Student: What are we starting from?

Tutor: A nanobody modelled against a saposin B-type domain-containing protein from Percomorphaceae fishes. All structures and outcomes here are computed predictions, with no experimental test behind them.

Student: Here are the sequences, numbered sequentially rather than by an antibody scheme.

Target: MLTDAEAITFCTLCLFIIKKLESLLPKNMTEDAIKKVMGEVCNLMPEHYKDQCDDFINKYGVEIVEFLLSSAAPHTICTLLHLCLFNEQPVPGLSLLLYS

Starting binder: QVQLQESGGGLVQAGGSLRLSCAASGTTSGIRSTGWYRQAPGKEREFVAAILSNGITYYADSVKGRFTISRDNAKNTVYLQMNSLKPEDTAVYYCAVLRLDSGGRRLDSYWGQGTQVTVSS

The two are predicted to dock like this:
């Protein structure tokens, strides 16, 4: 069981959001299609992280759309935004919390 | 394939200013973002500021309003203007460049050697 001392980092939040976006991304990668997916992605987050997801999308969503439209693969985006260091790892046990 | 030359660090009194430079050479096509990081003794490396290839900038809360990141595309150089420096800004500052291949699938990172900034009270 995670405590408040193990609060989610912006890197970890970004990685989970991008993973959810990747599952929703259309094969036809138009701006409108990507924006639609961006509007739906936070519905896939656990309820207690939904506000953080909304805040994240409000802050970084435009740049994420731009990266996707300019052919950046989803897995590169969190590093391109300087939210993850190149060898940063999620906090142990966080995946269980986010999916429980 | 990207070489970085950092410069501009030094000793400065609190309230002073310094301008750091990160000049990139080599295979600079495909650079999609450049950032500055810093590491003080005994602390983890932390994000300071970034500029994306489209010109959008991000700042850590601790430096917002005091530091400005900018880019000169003709010189392939990114600058960090540091104003109103405080002793807690003392650190080794690192430039990091992120280059994406033409297919958008491989991301390469390049780091400078670091430049010392010391702010005396």
């Amino acid at each position: 069981m995670l405590t408040d001392a193990e609060a989610i980092t912006f890197c970890t939040l970004c990685l989970f959001i991008i993973k959810k976006l990747e599952s929703l991304l259309p094969k036809n990668m138009t701006e409108d299609a990507i924006k639609k997916v961006m509007g739906e992605v936070c519905n896939l987050m656990p309820e207690h992280y939904k506000d953080q997801c909304d805040d994240f999308i409000n802050k970084y969503g435009v740049e994420i759309v731009e990266f996707l439209l300019s052919s950046a693969a989803p897995h590169t985006i969190c590093t391109l935004l300087h939210l993850c260091l190149f060898n940063e790892q999620p906090v142990p046990g966080l995946s269980l919390l986010l999916y429980s | 394939q990207v070489q970085l030359q950092e410069s501009g660090g030094g000793l400065v009194q609190a309230g002073g200013s310094l301008r750091l430079s990160c000049a990139a050479s080599g295979t600079t096509s495909g650079i999609r973002s450049t950032g500055w990081y810093r590491q003080a003794p005994g602390k983890e490396r932390e994000f300071v500021a970034a500029i994306l290839s489209n010109g959008i900038t991000y700042y850590a809360d601790s430096v917002k309003g005091r530091f400005t990141i900018s880019r000169d595309n003709a010189k392939n150089t990114v600058y960090l203007q540091m104003n109103s420096l405080k002793p807690e800004d003392t650190a080794v500052y690192y430039c990091a460049v992120l280059r994406l291949d033409s297919g958008g699938r491989r991301l390469d990172s390049y780091w400078g050697q670091g430049t010392q900034v010391t702010v005396s009270s």

How does the binder sit?

Tutor: Its CDR1 Ser33, CDR2 Ala50 and framework Tyr37 and Phe47 gather around the target's loop residue His82. CDR2 also lies along the target helix bearing Glu63 and Phe67. CDR3 leucines cover the target's Thr76, Thr79 and Leu80, while that loop's backbone hydrogen-bonds to the target's Ala73 and His75.

Student: How does the first candidate, Gly104Tyr in the binder's CDR3, fare against the starting design?

Tutor: It is predicted to fare far worse. Glycine makes a backbone hydrogen bond with the target's Ala73; with tyrosine, no reliable pose emerges. The loop may need a shape that glycine adopts most easily.

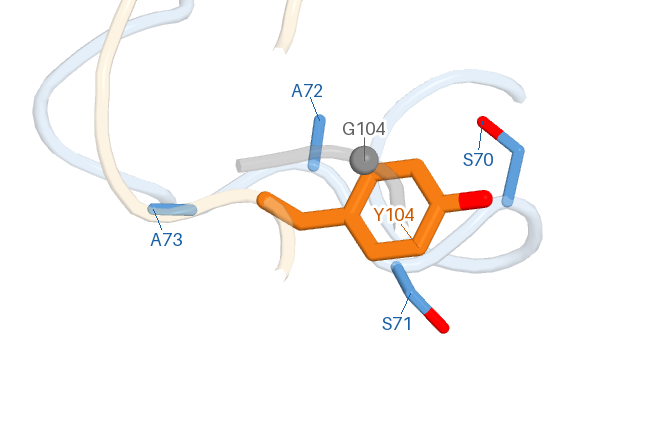
Gly104Tyr near target residues Ser70 to Ala73, with the old side chain gray, the new one orange and the target's residues blue. Throughout, dashed lines are the polar contacts of just the one model drawn; a bond that most other predictions lack is treated as absent in the text.

Student: Would you expect Gly35Leu, in CDR1, to help engagement?

Tutor: No, it should hinder it greatly. Glycine only grazes the target's His82, and the leucine variant has no convincing placement. There is probably little room for a side chain.

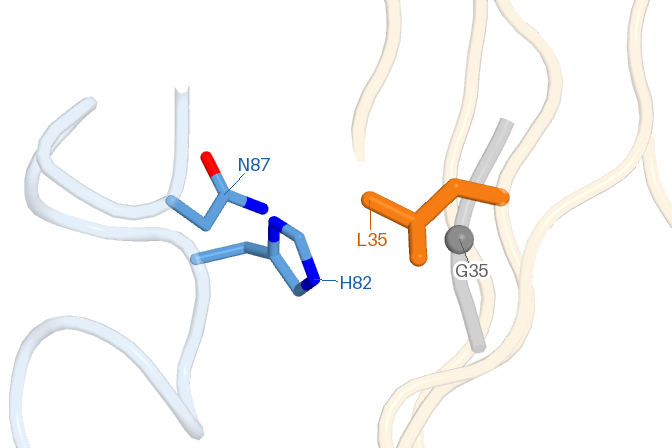
Gly35Leu with the target's His82 and Asn87.

Student: Is Ser33Gln, also in CDR1, a gain-of-affinity substitution?

Tutor: No, predicted affinity falls. Serine hydrogen-bonds to the target's His82 and Leu80 backbone. Glutamine, in a different pose, lies against the target's His82, Leu85 and Phe86 and bonds to the backbone of Cys84 and Phe86. It may be too long for the original arrangement.

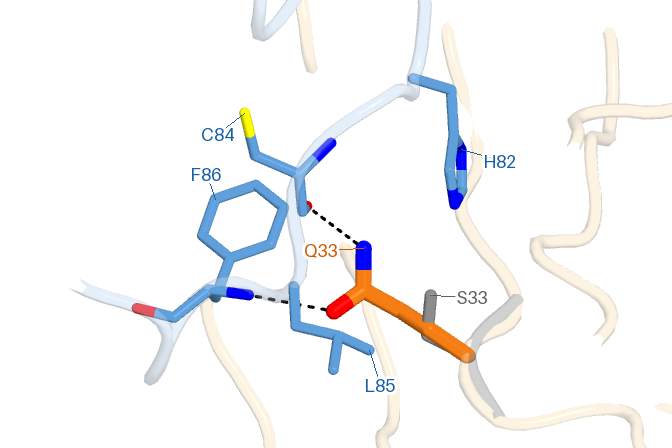
Ser33Gln with the target's His82, Cys84, Leu85 and Phe86, the old binder overlaid on the new pose.

Student: How does Tyr58Arg, in CDR2, compare?

Tutor: It is predicted to fare worse. Tyrosine rests on the target's Tyr60, Glu63 and Leu81 and hydrogen-bonds to Glu63. Arginine keeps only the Tyr60 packing, bonding instead to the target's Leu81 and His82 backbone. A ring seems to suit this surface better.

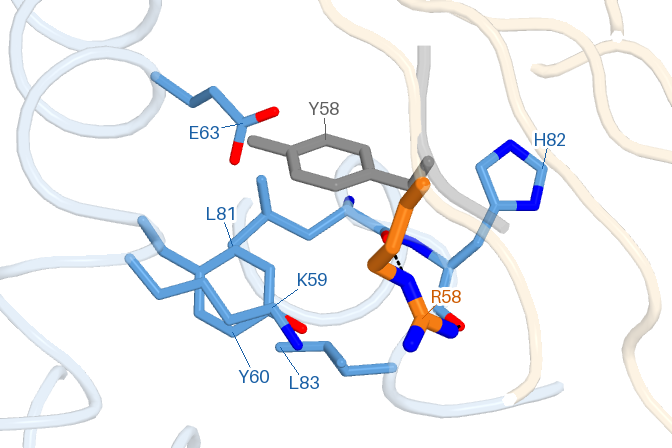
Tyr58Arg with the target's Lys59, Tyr60, Glu63, Leu81, His82 and Leu83.

Student: Should nearby Ile56Ala help?

Tutor: Yes, it should, and it becomes the current lead. Both side chains touch the target's Glu63, while the binder's Tyr58 trades contact with the target's Leu81 for Lys59. Less greasy bulk beside a charged residue may let CDR2 settle more comfortably.

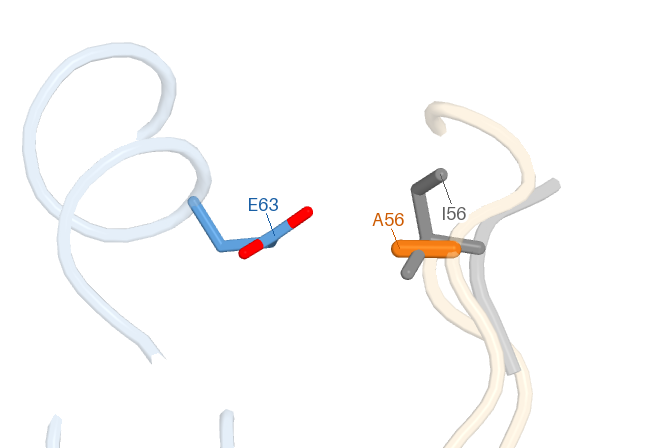
Ile56Ala with the target's Glu63.

Student: Does Ser33Tyr gain affinity over the current lead?

Tutor: No, the prediction is a large loss. Serine's hydrogen bonds to the target's Leu80 and His82 give way to no dependable pose. Together with glutamine, this suggests the site needs a small polar residue.

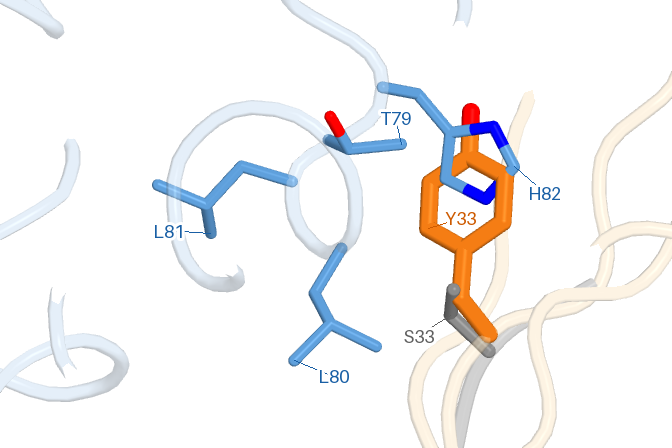
Ser33Tyr overlaid on the earlier design's pose, with target residues Thr79 to His82.

Student: How does Ala96Thr, at the base of CDR3, fare?

Tutor: Far worse, by prediction. Either residue just brushes the target's His82, so the contacts don't explain the drop.

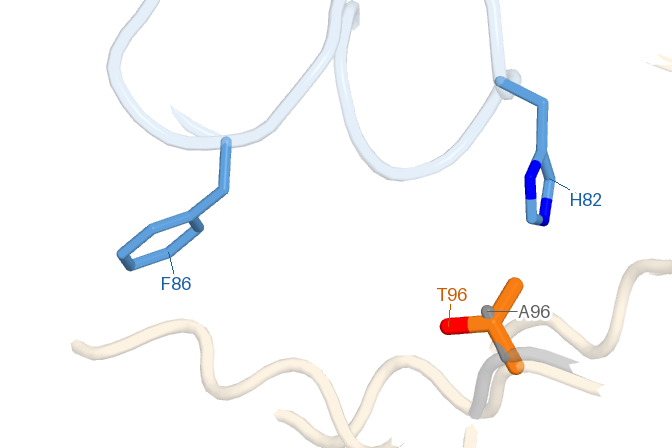
Ala96Thr with the target's His82 and Phe86.

Student: Would you expect Tyr58Phe to help?

Tutor: Yes, it should, and the current lead now carries it alongside Ile56Ala. The ring stays against the target's Lys59, Tyr60 and Glu63 but loses the hydrogen bond to Glu63, and the binder's Leu98 gains contact with the target's Leu85. The ring apparently matters more than the hydroxyl.

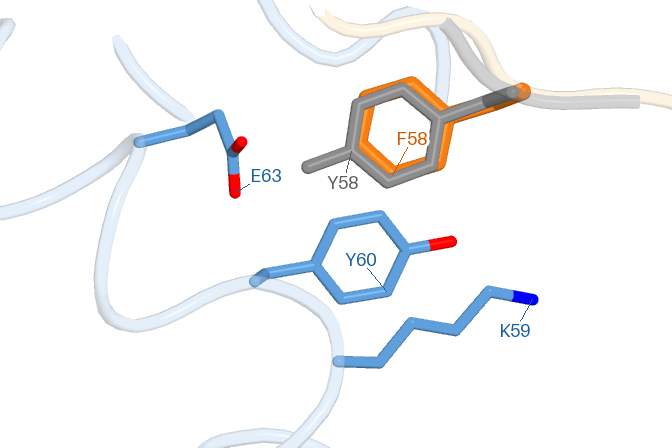
Tyr58Phe with the target's Lys59, Tyr60 and Glu63.

Student: Is Thr34Arg, in CDR1, an affinity gain?

Tutor: No, modelled affinity drops. Both residues hardly reach the target's His82. The binder's Ser33 gains packing against the target's Leu80, but its Arg45, Leu98 and Trp111 lose contacts at the target's Leu85 and Phe86, suggesting an indirect effect.

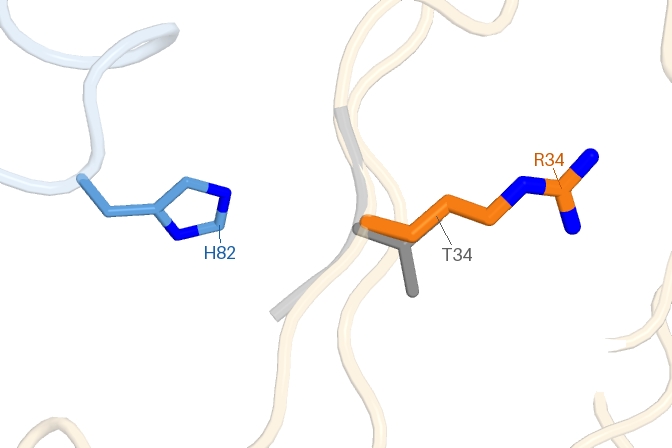
Thr34Arg with the target's His82.

Student: How does Arg105Leu, in CDR3, compare with the current lead?

Tutor: It is predicted to fare worse. The backbone hydrogen bond to the target's His75 survives, but the binder's Arg45, Asn54 and Leu98 lose packing against the target's Phe86, Glu66 and Leu85, respectively. The local contact offers no explanation.

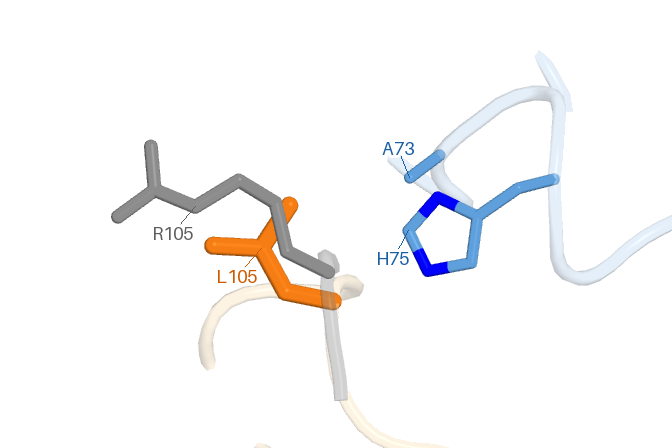
Arg105Leu with the target's Ala73 and His75.

Student: Should Gly35Val aid engagement?

Tutor: No, it should hinder it severely. Where glycine skims the target's His82, valine, like leucine, leaves no credible pose. Even a modest branched side chain seems too large.

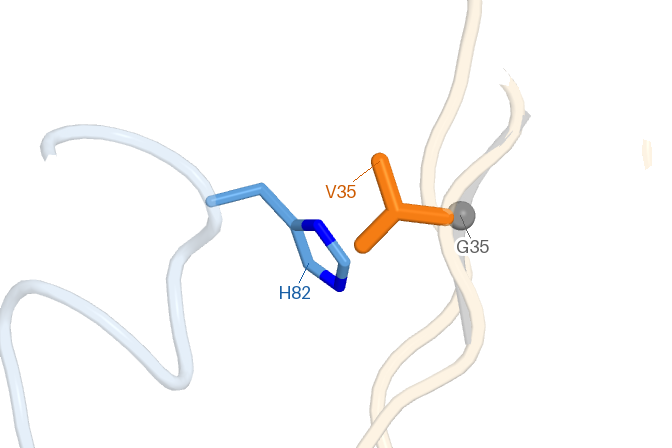
Gly35Val overlaid on the earlier design's pose, with the target's His82.

Student: Does Arg105Met raise affinity?

Tutor: No, it lowers predicted affinity. Methionine keeps the backbone bond and adds packing against the target's Ala73 and His75, yet the binder's Arg45, Leu98 and Trp111 lose contacts at the target's Leu85 and Phe86. The local gain apparently doesn't compensate.

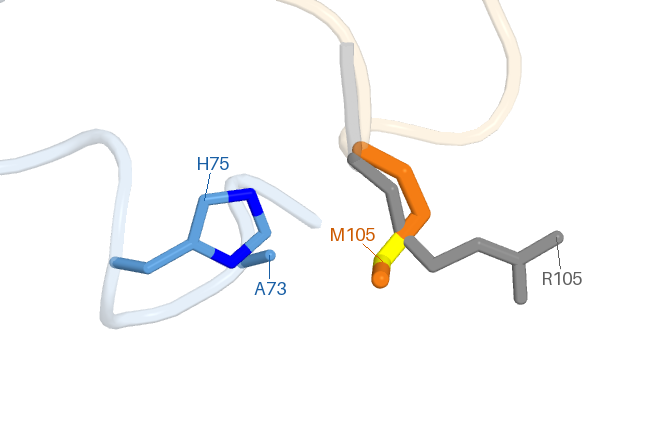
Arg105Met with the target's Ala73 and His75.

Student: How does Gly104Ser fare?

Tutor: Far worse in the predictions. The pose shifts, and serine makes no lasting contact in place of glycine's bond to the target's Ala73. The binder's Arg45, Leu100 and Arg105 also lose contacts with the target's Phe86, Thr76 and His75. Since serine is small, backbone geometry seems a likelier cause than bulk alone.

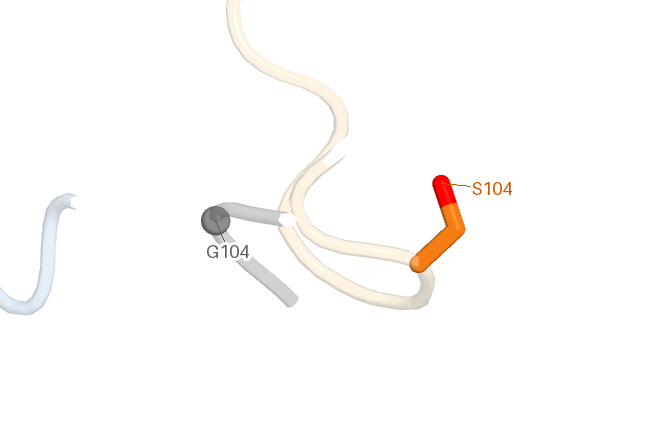
Gly104Ser, with the old binder overlaid on the new pose.

Student: Would you expect Leu52Lys, in CDR2, to help?

Tutor: No, it should be a major hindrance. Leucine nestles against the target's Glu63 and Phe67, whereas lysine yields no trustworthy pose. Despite the nearby acid, this spot probably needs a hydrophobic partner for that phenylalanine.

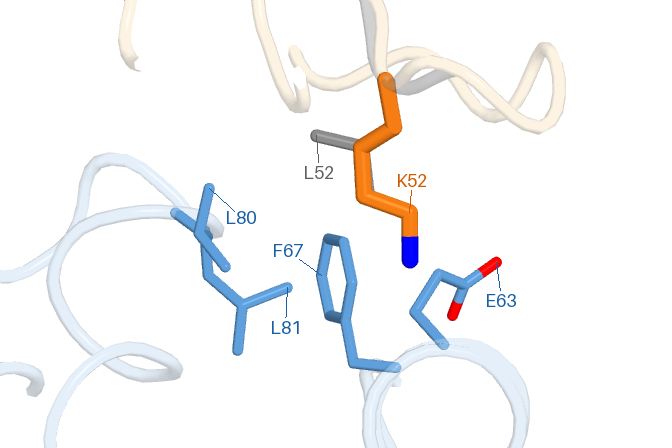
Leu52Lys overlaid on the earlier design's pose, with the target's Glu63, Phe67, Leu80 and Leu81.

Student: Is Arg105Gly a gain-of-affinity substitution?

Tutor: No, computed affinity declines. The backbone bond to the target's His75 again persists, while the same contacts at its Leu85 and Phe86 disappear as with methionine. Arginine may support the overall pose, though the contacts don't show how.

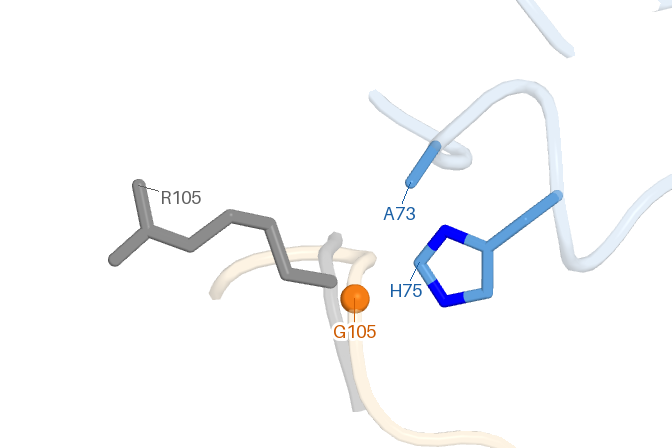
Arg105Gly with the target's Ala73 and His75.

Student: How does Asn54Ser, in CDR2, compare?

Tutor: It is predicted to fare better, and joins the current lead. Asparagine touches and hydrogen-bonds to the target's Glu66; serine bonds to Glu63 instead. Its short hydroxyl may suit that carboxylate, which lost a partner with Tyr58Phe.

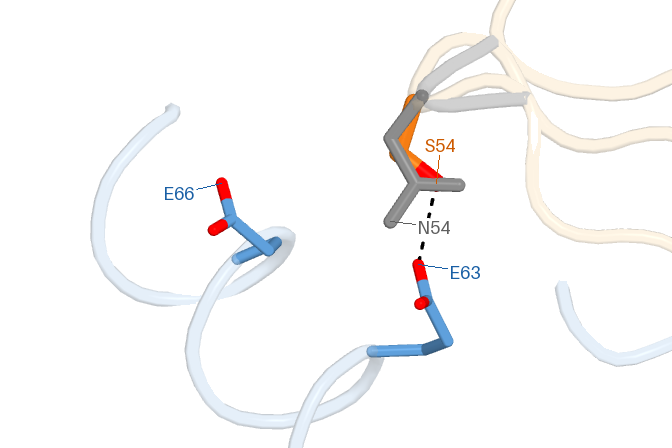
Asn54Ser with the target's Glu63 and Glu66.

Student: Should Ala50Leu, also in CDR2, help engagement?

Tutor: No, it should hinder it badly. Alanine sits against the target's His82, and with leucine the binder finds no clear placement. The larger side chain probably crowds the histidine.

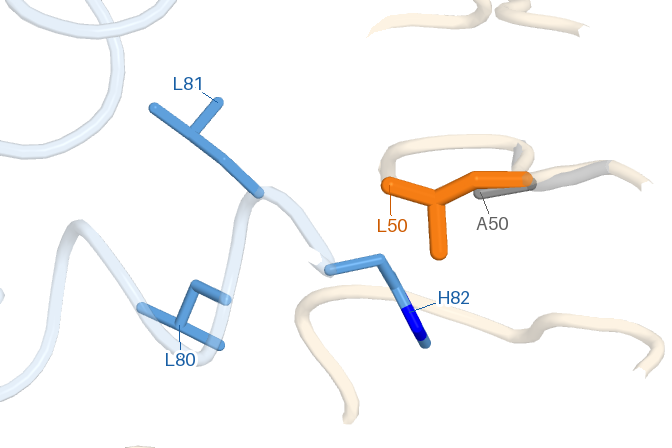
Ala50Leu overlaid on the earlier design's pose, with the target's Leu80, Leu81 and His82.

Student: Does Leu107Tyr, in CDR3, improve affinity?

Tutor: No, predicted affinity decreases. Leucine covers the target's Thr76, Thr79 and Leu80; tyrosine keeps the threonines but loses Leu80. A flat ring seems to fit this patch less well.

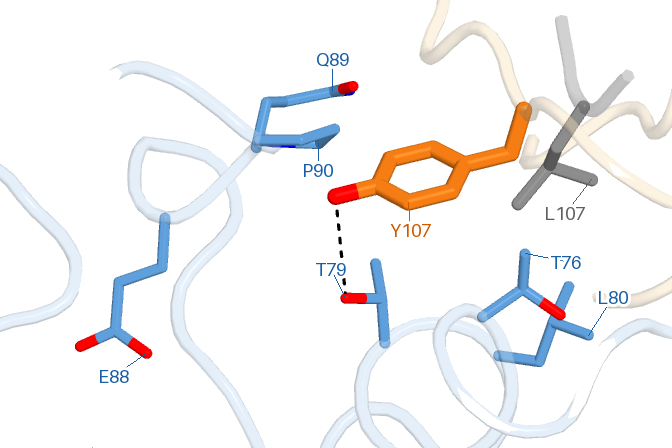
Leu107Tyr with the target's Thr76, Thr79, Leu80, Glu88, Gln89 and Pro90.

Student: How does Gly103Ala, in CDR3, fare?

Tutor: About equally in the predictions, so the current lead stays. Both residues only graze the target's Ser71, and there appears to be room for a methyl group.

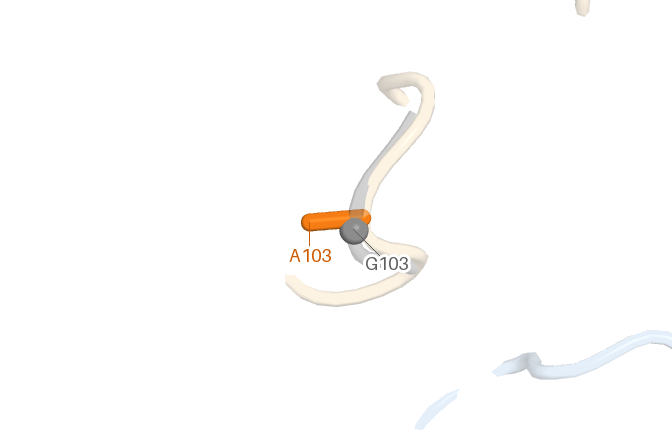
Gly103Ala in the binder.

Student: Which design is best overall?

Tutor: Asn54Ser+Ile56Ala+Tyr58Phe, with every substitution in CDR2. It is predicted to be far better than the start, with a confidently modelled interface.

Final binder: QVQLQESGGGLVQAGGSLRLSCAASGTTSGIRSTGWYRQAPGKEREFVAAILSSGATFYADSVKGRFTISRDNAKNTVYLQMNSLKPEDTAVYYCAVLRLDSGGRRLDSYWGQGTQVTVSS

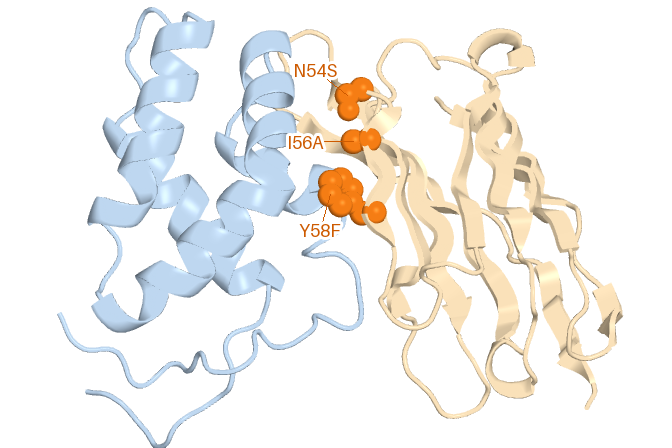
The final complex, with the target pale blue, the binder pale orange and the side chains that differ from the start as orange spheres.

Student: So what does this target want from a binder?

Tutor: The predictions favor a close fit around its His82: binder Ser33 and Tyr37 for hydrogen bonds, Phe47 for packing, and small residues at Gly35, Ala50 and Ala96. Along the target's Lys59 to Phe67, they favor a short hydrogen-bonding side chain at binder position 54, a small one at 56, a plain aromatic ring at 58 and hydrophobic leucine at 52.

The binder's Leu98, Leu100 and Leu107 cover the target's Thr76, Thr79 and Leu80 patch, with Arg32 against its Phe67 and Leu80, and framework residues meeting its Leu85 and Phe86. Binder Gly104 and Arg105 supply backbone bonds and are best kept, while position 103 tolerates alanine.

The predictions argue against added bulk near the target's His82, positive charge at binder positions 34, 52 or 58, tyrosine at 107, and assuming that a new local contact improves the whole interface.